The target is the gamma subunit of a bacterial glutaconyl-CoA decarboxylase, or a domain of it, with the sequence: MSMEITAPMPGKIAGITVSVGNQVKEEDEVIIMDAMKMEISVYAPGAGTVKEIKVKVGDSVNEGQVLAILE

The starting binder is a nanobody (VHH) of 118 residues, with the sequence: EVQLVESGGGLVQPGGSLRLSCAASGFPINKYVISWVRQAPGKGLEWIGRITTRGVKRYNPSLKSLVTISRDNSKNTLYLQMNSLRAEDTATYYCAREDYMKGGLAYWGQGTTVTVSS

The site centres on a target strand running from M38 to Y43, bordered by loops that carry the nonpolar P8 and M9 and the acidic E27 and E29. Residues are numbered sequentially along each chain, not by an antibody scheme. In the starting binder, framework W47 rests against target M38 and E39, R50 and R58 of CDR2 pair with target glutamates, and E98 and Y100 of CDR3 meet the surface around target Y43. Nothing here is assayed: all structures and effects on binding are model predictions. Each design is made from, and compared with, the best so far, called the working design.

The first design carries R58K/E98V, and the modelled complex suggests that it binds more loosely than the start. Originally, binder R58 forms a salt bridge with target E39, while binder E98 lies against target I40 and hydrogen-bonds to Y43 and the backbone of S41. Lysine keeps the positive charge, whereas valine has no polar side chain. The variant cannot be placed reliably on the target, and the loss cannot be assigned to either edit alone.

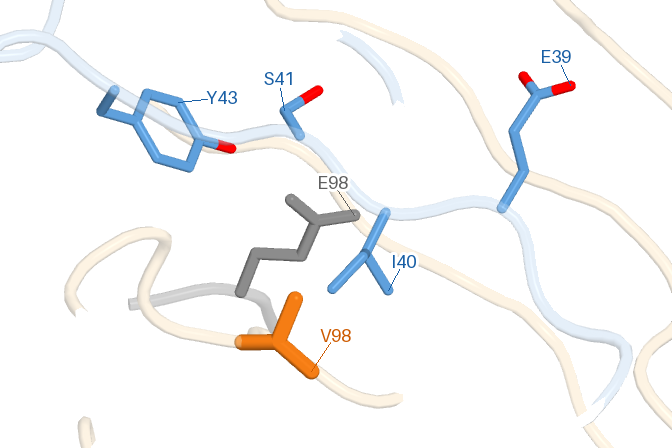
E98V is overlaid on the earlier pose near target E39, I40, S41 and Y43, with the old side chain gray, the new one orange and target residues blue. Dashes in these pictures mark polar contacts in a single prediction; a bond that most other predictions lack is treated as absent in the text.

For the binder in complex with the target, E98Y is predicted to be an affinity-reducing edit. No dependable pose emerges, so the new contacts are unknown. Tyrosine can hydrogen-bond, but its hydroxyl sits at the end of a bulky ring and probably cannot stand in for the carboxylate at target S41 and Y43.

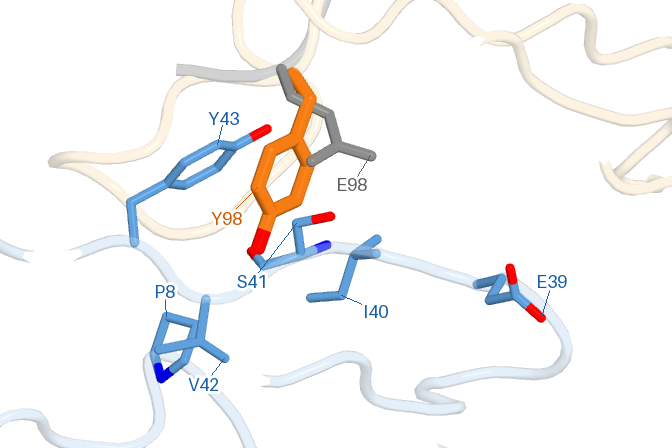
E98Y is overlaid on the earlier pose beside target P8 and E39 to Y43.

Where E98L is made, the computed affinity slips, again without a well-defined complex. Leucine is close to glutamate in size and might cover target I40, but its side chain forms no hydrogen bonds. Filling the space therefore seems insufficient.

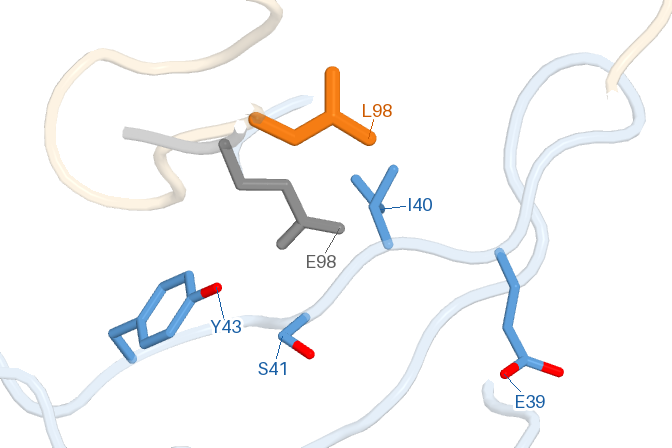
E98L is overlaid on the earlier pose beside target E39, I40, S41 and Y43.

According to the structural model, G104D in CDR3 decreases binding. The glycine only grazes target M9 and I40, and the position of the aspartate is uncertain because the variant has no reliable pose. A charge may be unwelcome beside these nonpolar residues, or the loop may need the flexibility of glycine.

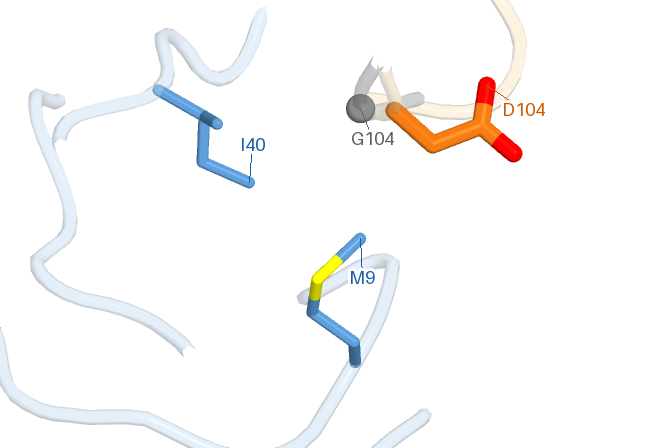
G104D is overlaid on the earlier pose beside target M9 and I40.

Following Y100R, the binder is expected to bind about as strongly as before. Tyrosine lies against target E26, E27 and Y43 and hydrogen-bonds to E26. Arginine gives up E26, stays against E27 and Y43, and forms a salt bridge with E27. One polar interaction appears to offset another, and the start remains the working design.

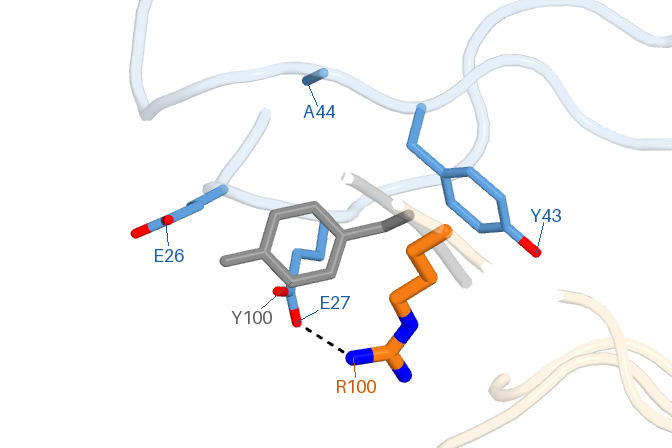
Y100R is shown with target E26, E27, Y43 and A44.

With Y100P/G103V in CDR3, predicted binding is up on the working design. Proline loses the contact with target E26 but remains against E27 and Y43, while valine settles onto target P8 and M9, which glycine scarcely reaches. Elsewhere, binder R58 gains contact with target I32 and a hydrogen bond to the A14 backbone, and binder E98 adds a hydrogen bond to target S41. Binder R50 loses its salt bridge with target E39 and its contact with I40. Proline may stiffen the loop while valine covers a nonpolar patch, although their contributions are not separated. Both edits are carried forward.

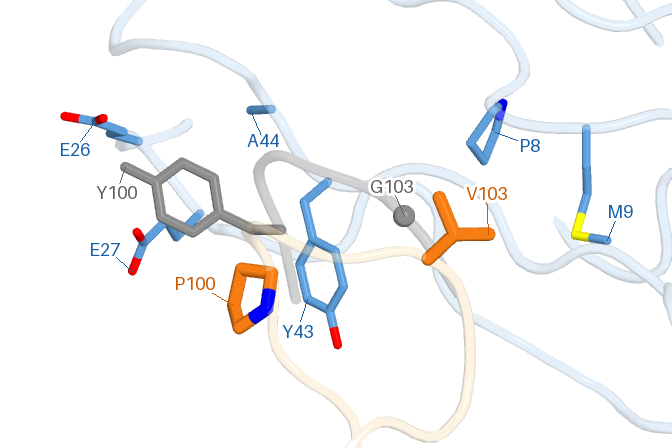
Y100P/G103V is shown with target P8, M9, E26, E27 and Y43.

The modelled complex suggests that M101K, also in CDR3, tightens binding. Methionine only brushes target E27, whereas lysine forms salt bridges with E26 and E27. A flexible, positively charged side chain plausibly suits this acidic edge of the site, and the edit joins the working design.

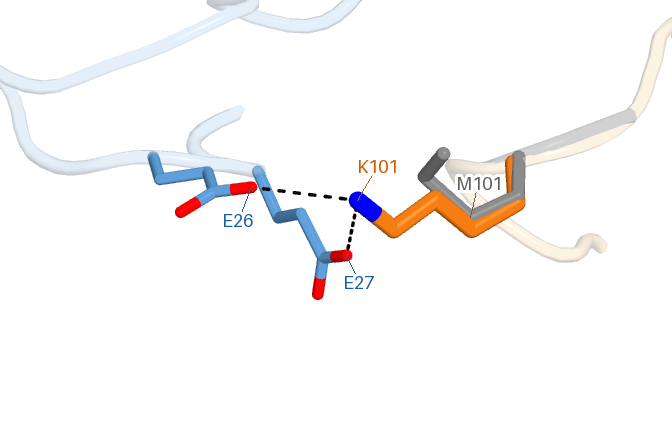
M101K is shown with target E26 and E27.

In the complex, R54K in CDR2 is predicted to be affinity-neutral. Neither arginine nor lysine makes lasting contact with the target, and the charge is conserved, so there is little reason to expect a difference. The edit is not retained.

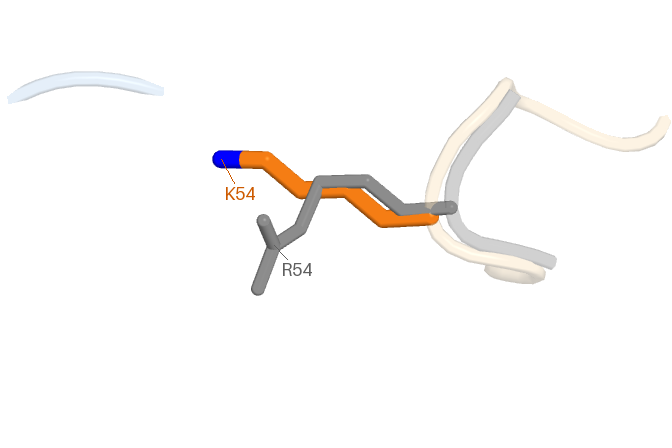
R54K is shown with no target residue near enough to be drawn.

Where K101R is made, the modelled affinity is essentially preserved. Arginine keeps the salt bridge with target E27 but not that with E26, which suggests that E27 is the more important partner and that either basic residue serves. The working design keeps lysine.

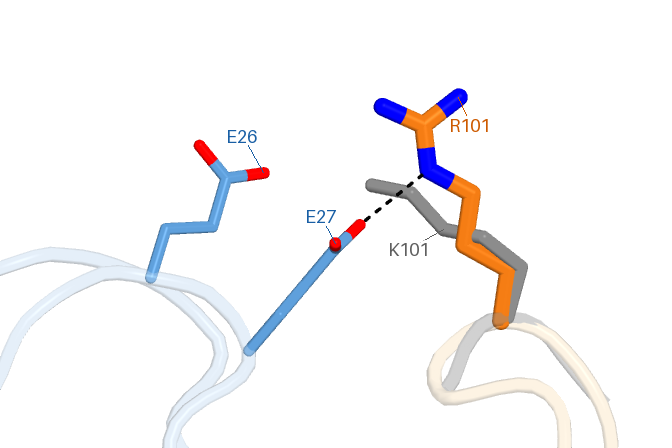
K101R is shown with target E26 and E27.

According to the structural model, E98I greatly decreases binding. In the working design, the glutamate hydrogen-bonds to target Y43 and to both the side chain and backbone of S41. The branched hydrocarbon of isoleucine can do none of this, a likely reason for the loss, although the variant gives no trustworthy pose to inspect.

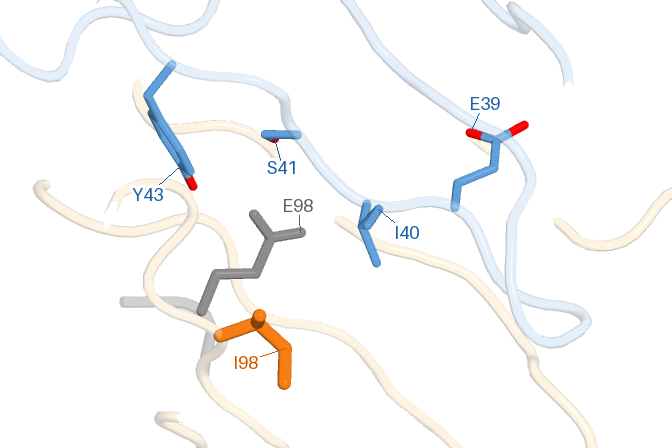
E98I is overlaid on the earlier pose beside target E39, I40, S41 and Y43.

Following P100L, the binder is predicted to bind much more weakly. Leucine touches target E27 and Y43 just as proline does, but the neighbouring binder K101 loses its salt bridges with target E26 and E27. Proline may therefore matter for the loop shape that presents the lysine. This would be compatible with the earlier equivalence of tyrosine and arginine, neither of which constrains the backbone in that way.

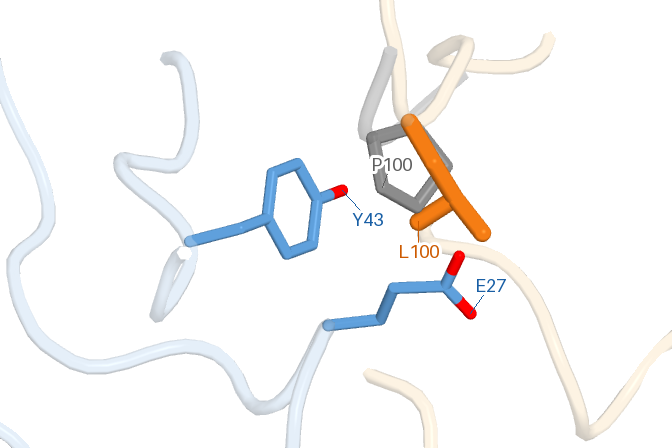
P100L is shown with target E27 and Y43.

With R50L in CDR2, computed binding is about level with the working design. Leucine stays against target E39 but gives up the arginine's salt bridge with E29 and hydrogen bond to S41. Binder T53 now contacts target E29, hydrogen-bonding through its side chain and backbone, which may compensate. The working design keeps R50.

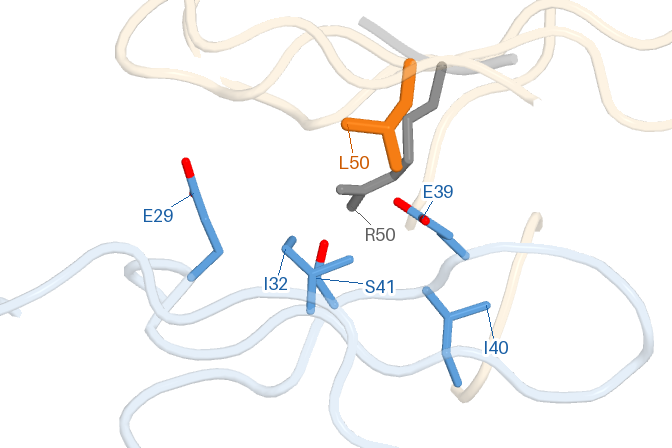
R50L is shown with target E29, I32, E39, I40 and S41.

The modelled complex suggests that R58Y loosens binding considerably. Tyrosine retains contact with target I32 but loses the salt bridge and packing at E39 and the hydrogen bond to the A14 backbone. New contacts from binder framework residues V37 and L45 to target M38 apparently fail to make up for these losses.

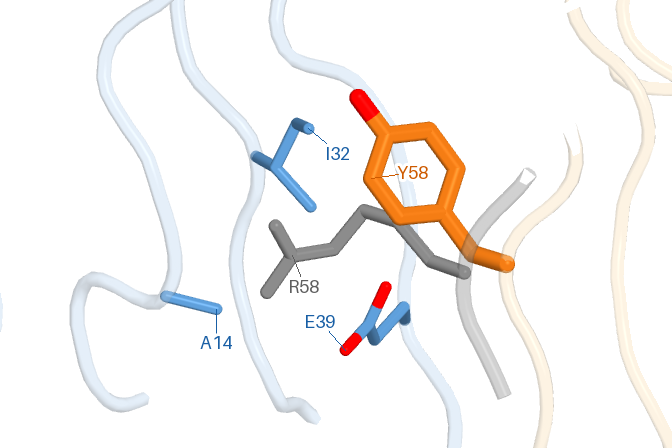
R58Y is shown with target A14, I32 and E39.

For the bound nanobody, R54K/V103Y is expected to be roughly affinity-neutral. Binder position 54 still has no stable target contact, and tyrosine at 103 rests on target P8, as valine does in the working design. Binder K101 loses its salt bridge with target E26. The larger ring seems to be accommodated without evident benefit, and neither edit is kept.

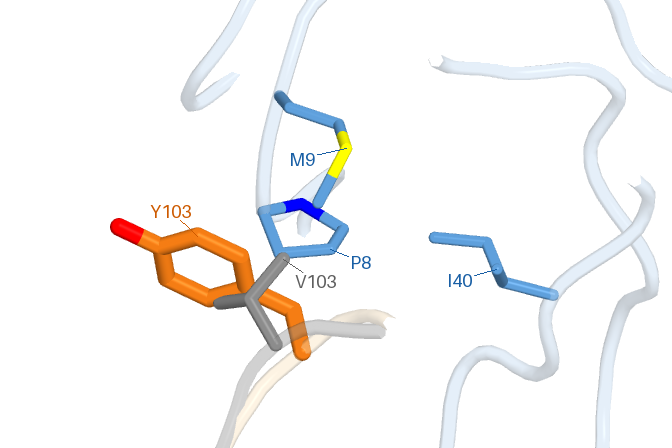
V103Y is shown with target P8, M9 and I40.

Where T52S is made in CDR2, the predicted affinity climbs. Serine lacks the methyl group of threonine, but both make only marginal contact with target E29, and binder K101 loses its salt bridge with target E26. The contacts do not explain the gain. The edit enters the working design.

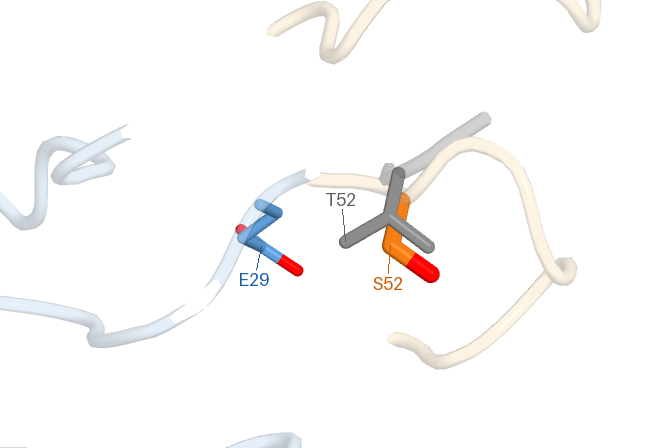
T52S is shown with target E29.

According to the structural model, R58E sharply decreases binding. Glutamate still touches target E39, but now sets a negative charge beside it in place of a salt bridge, and the contacts with target A14 and I32 disappear. Repulsion probably compounds these losses, outweighing a contact gained between binder V103 and target M9.

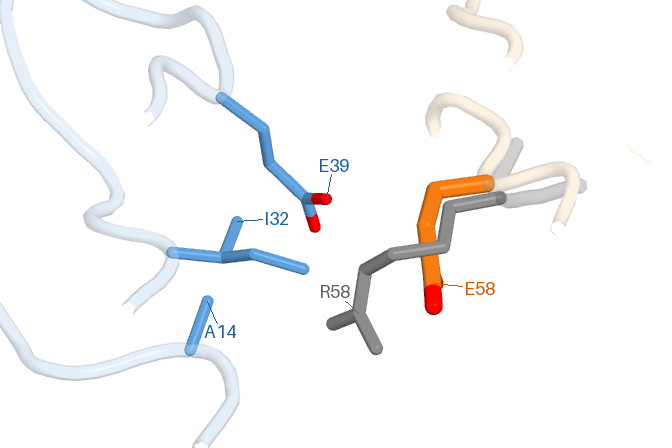
R58E is shown with target A14, I32 and E39.

Following E98N, the binder is expected to bind far more weakly, and its placement on the target is unresolved. Asparagine is polar, but shorter than glutamate and uncharged. Together with the other edits at this position, this suggests that bonding to target S41 and Y43 requires the reach of glutamate, its charge, or both.

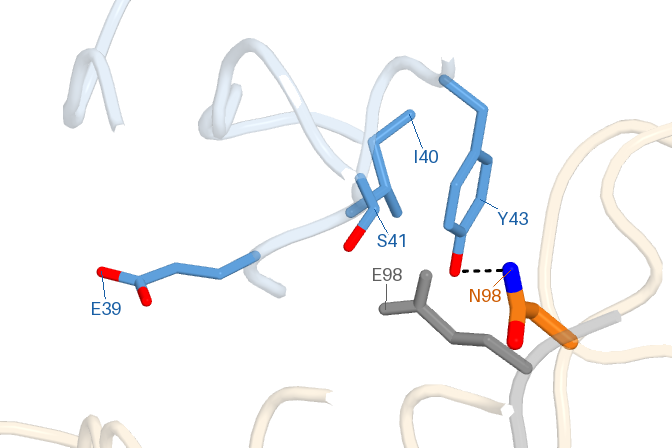
E98N is overlaid on the earlier pose beside target E39, I40, S41 and Y43.

With R58S, predicted binding is down relative to the working design. Serine hydrogen-bonds to target E39 but forms no salt bridge and no longer reaches A14 or I32. Binder R50 also loses contact with target I32, and binder E98 its bond to the side chain of target S41, although binder V103 gains contact with target M9. A small polar residue appears to replace only part of what arginine supplies.

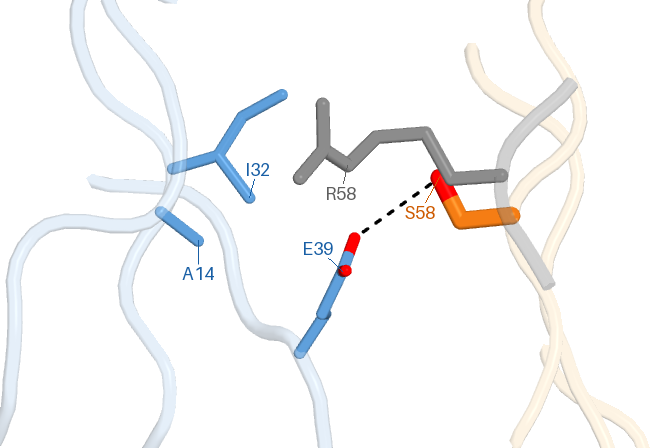
R58S is shown with target A14, I32 and E39.

The best design overall carries T52S/Y100P/M101K/G103V. It is predicted to bind far better than the start, and its interface is modelled with confidence. Its sequence is: EVQLVESGGGLVQPGGSLRLSCAASGFPINKYVISWVRQAPGKGLEWIGRISTRGVKRYNPSLKSLVTISRDNSKNTLYLQMNSLRAEDTATYYCAREDPKKVGLAYWGQGTTVTVSS

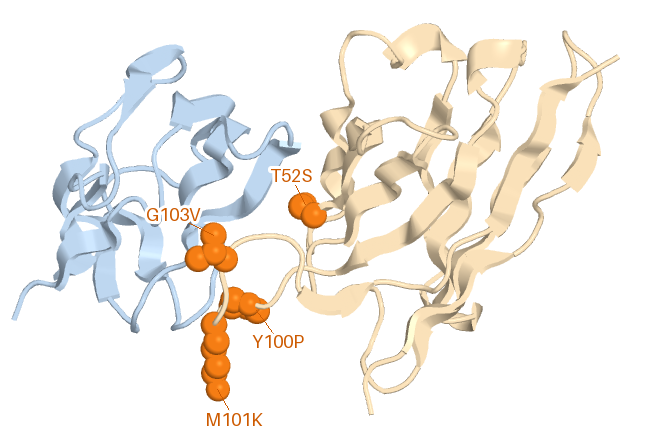
The whole final complex is shown with the target pale blue, the binder pale orange and the side chains that differ from the start as orange spheres.

The predictions favour a binder that holds the target's central strand with long, charged side chains. Glutamate at binder position 98 hydrogen-bonds to target S41 and Y43, and arginine at 58 pairs with target E39 while reaching I32 and the A14 backbone. Nonpolar contacts surround them, with binder W47 and L105 on target M38 and binder V103 on target P8, where tyrosine also seems acceptable. Beside target E27, the preference is for proline at binder position 100 and lysine or arginine at 101, although in the final complex K101 lies against E27 without a salt bridge. Serine is favoured over threonine at binder position 52 for reasons that remain unclear, while 50 tolerates leucine and 54 lysine. On the binder, the predictions argue against replacing E98 with a nonpolar, aromatic or shorter neutral residue, removing or reversing the charge at 58, exchanging P100 for leucine, and placing aspartate at 104 beside the target's nonpolar M9 and I40.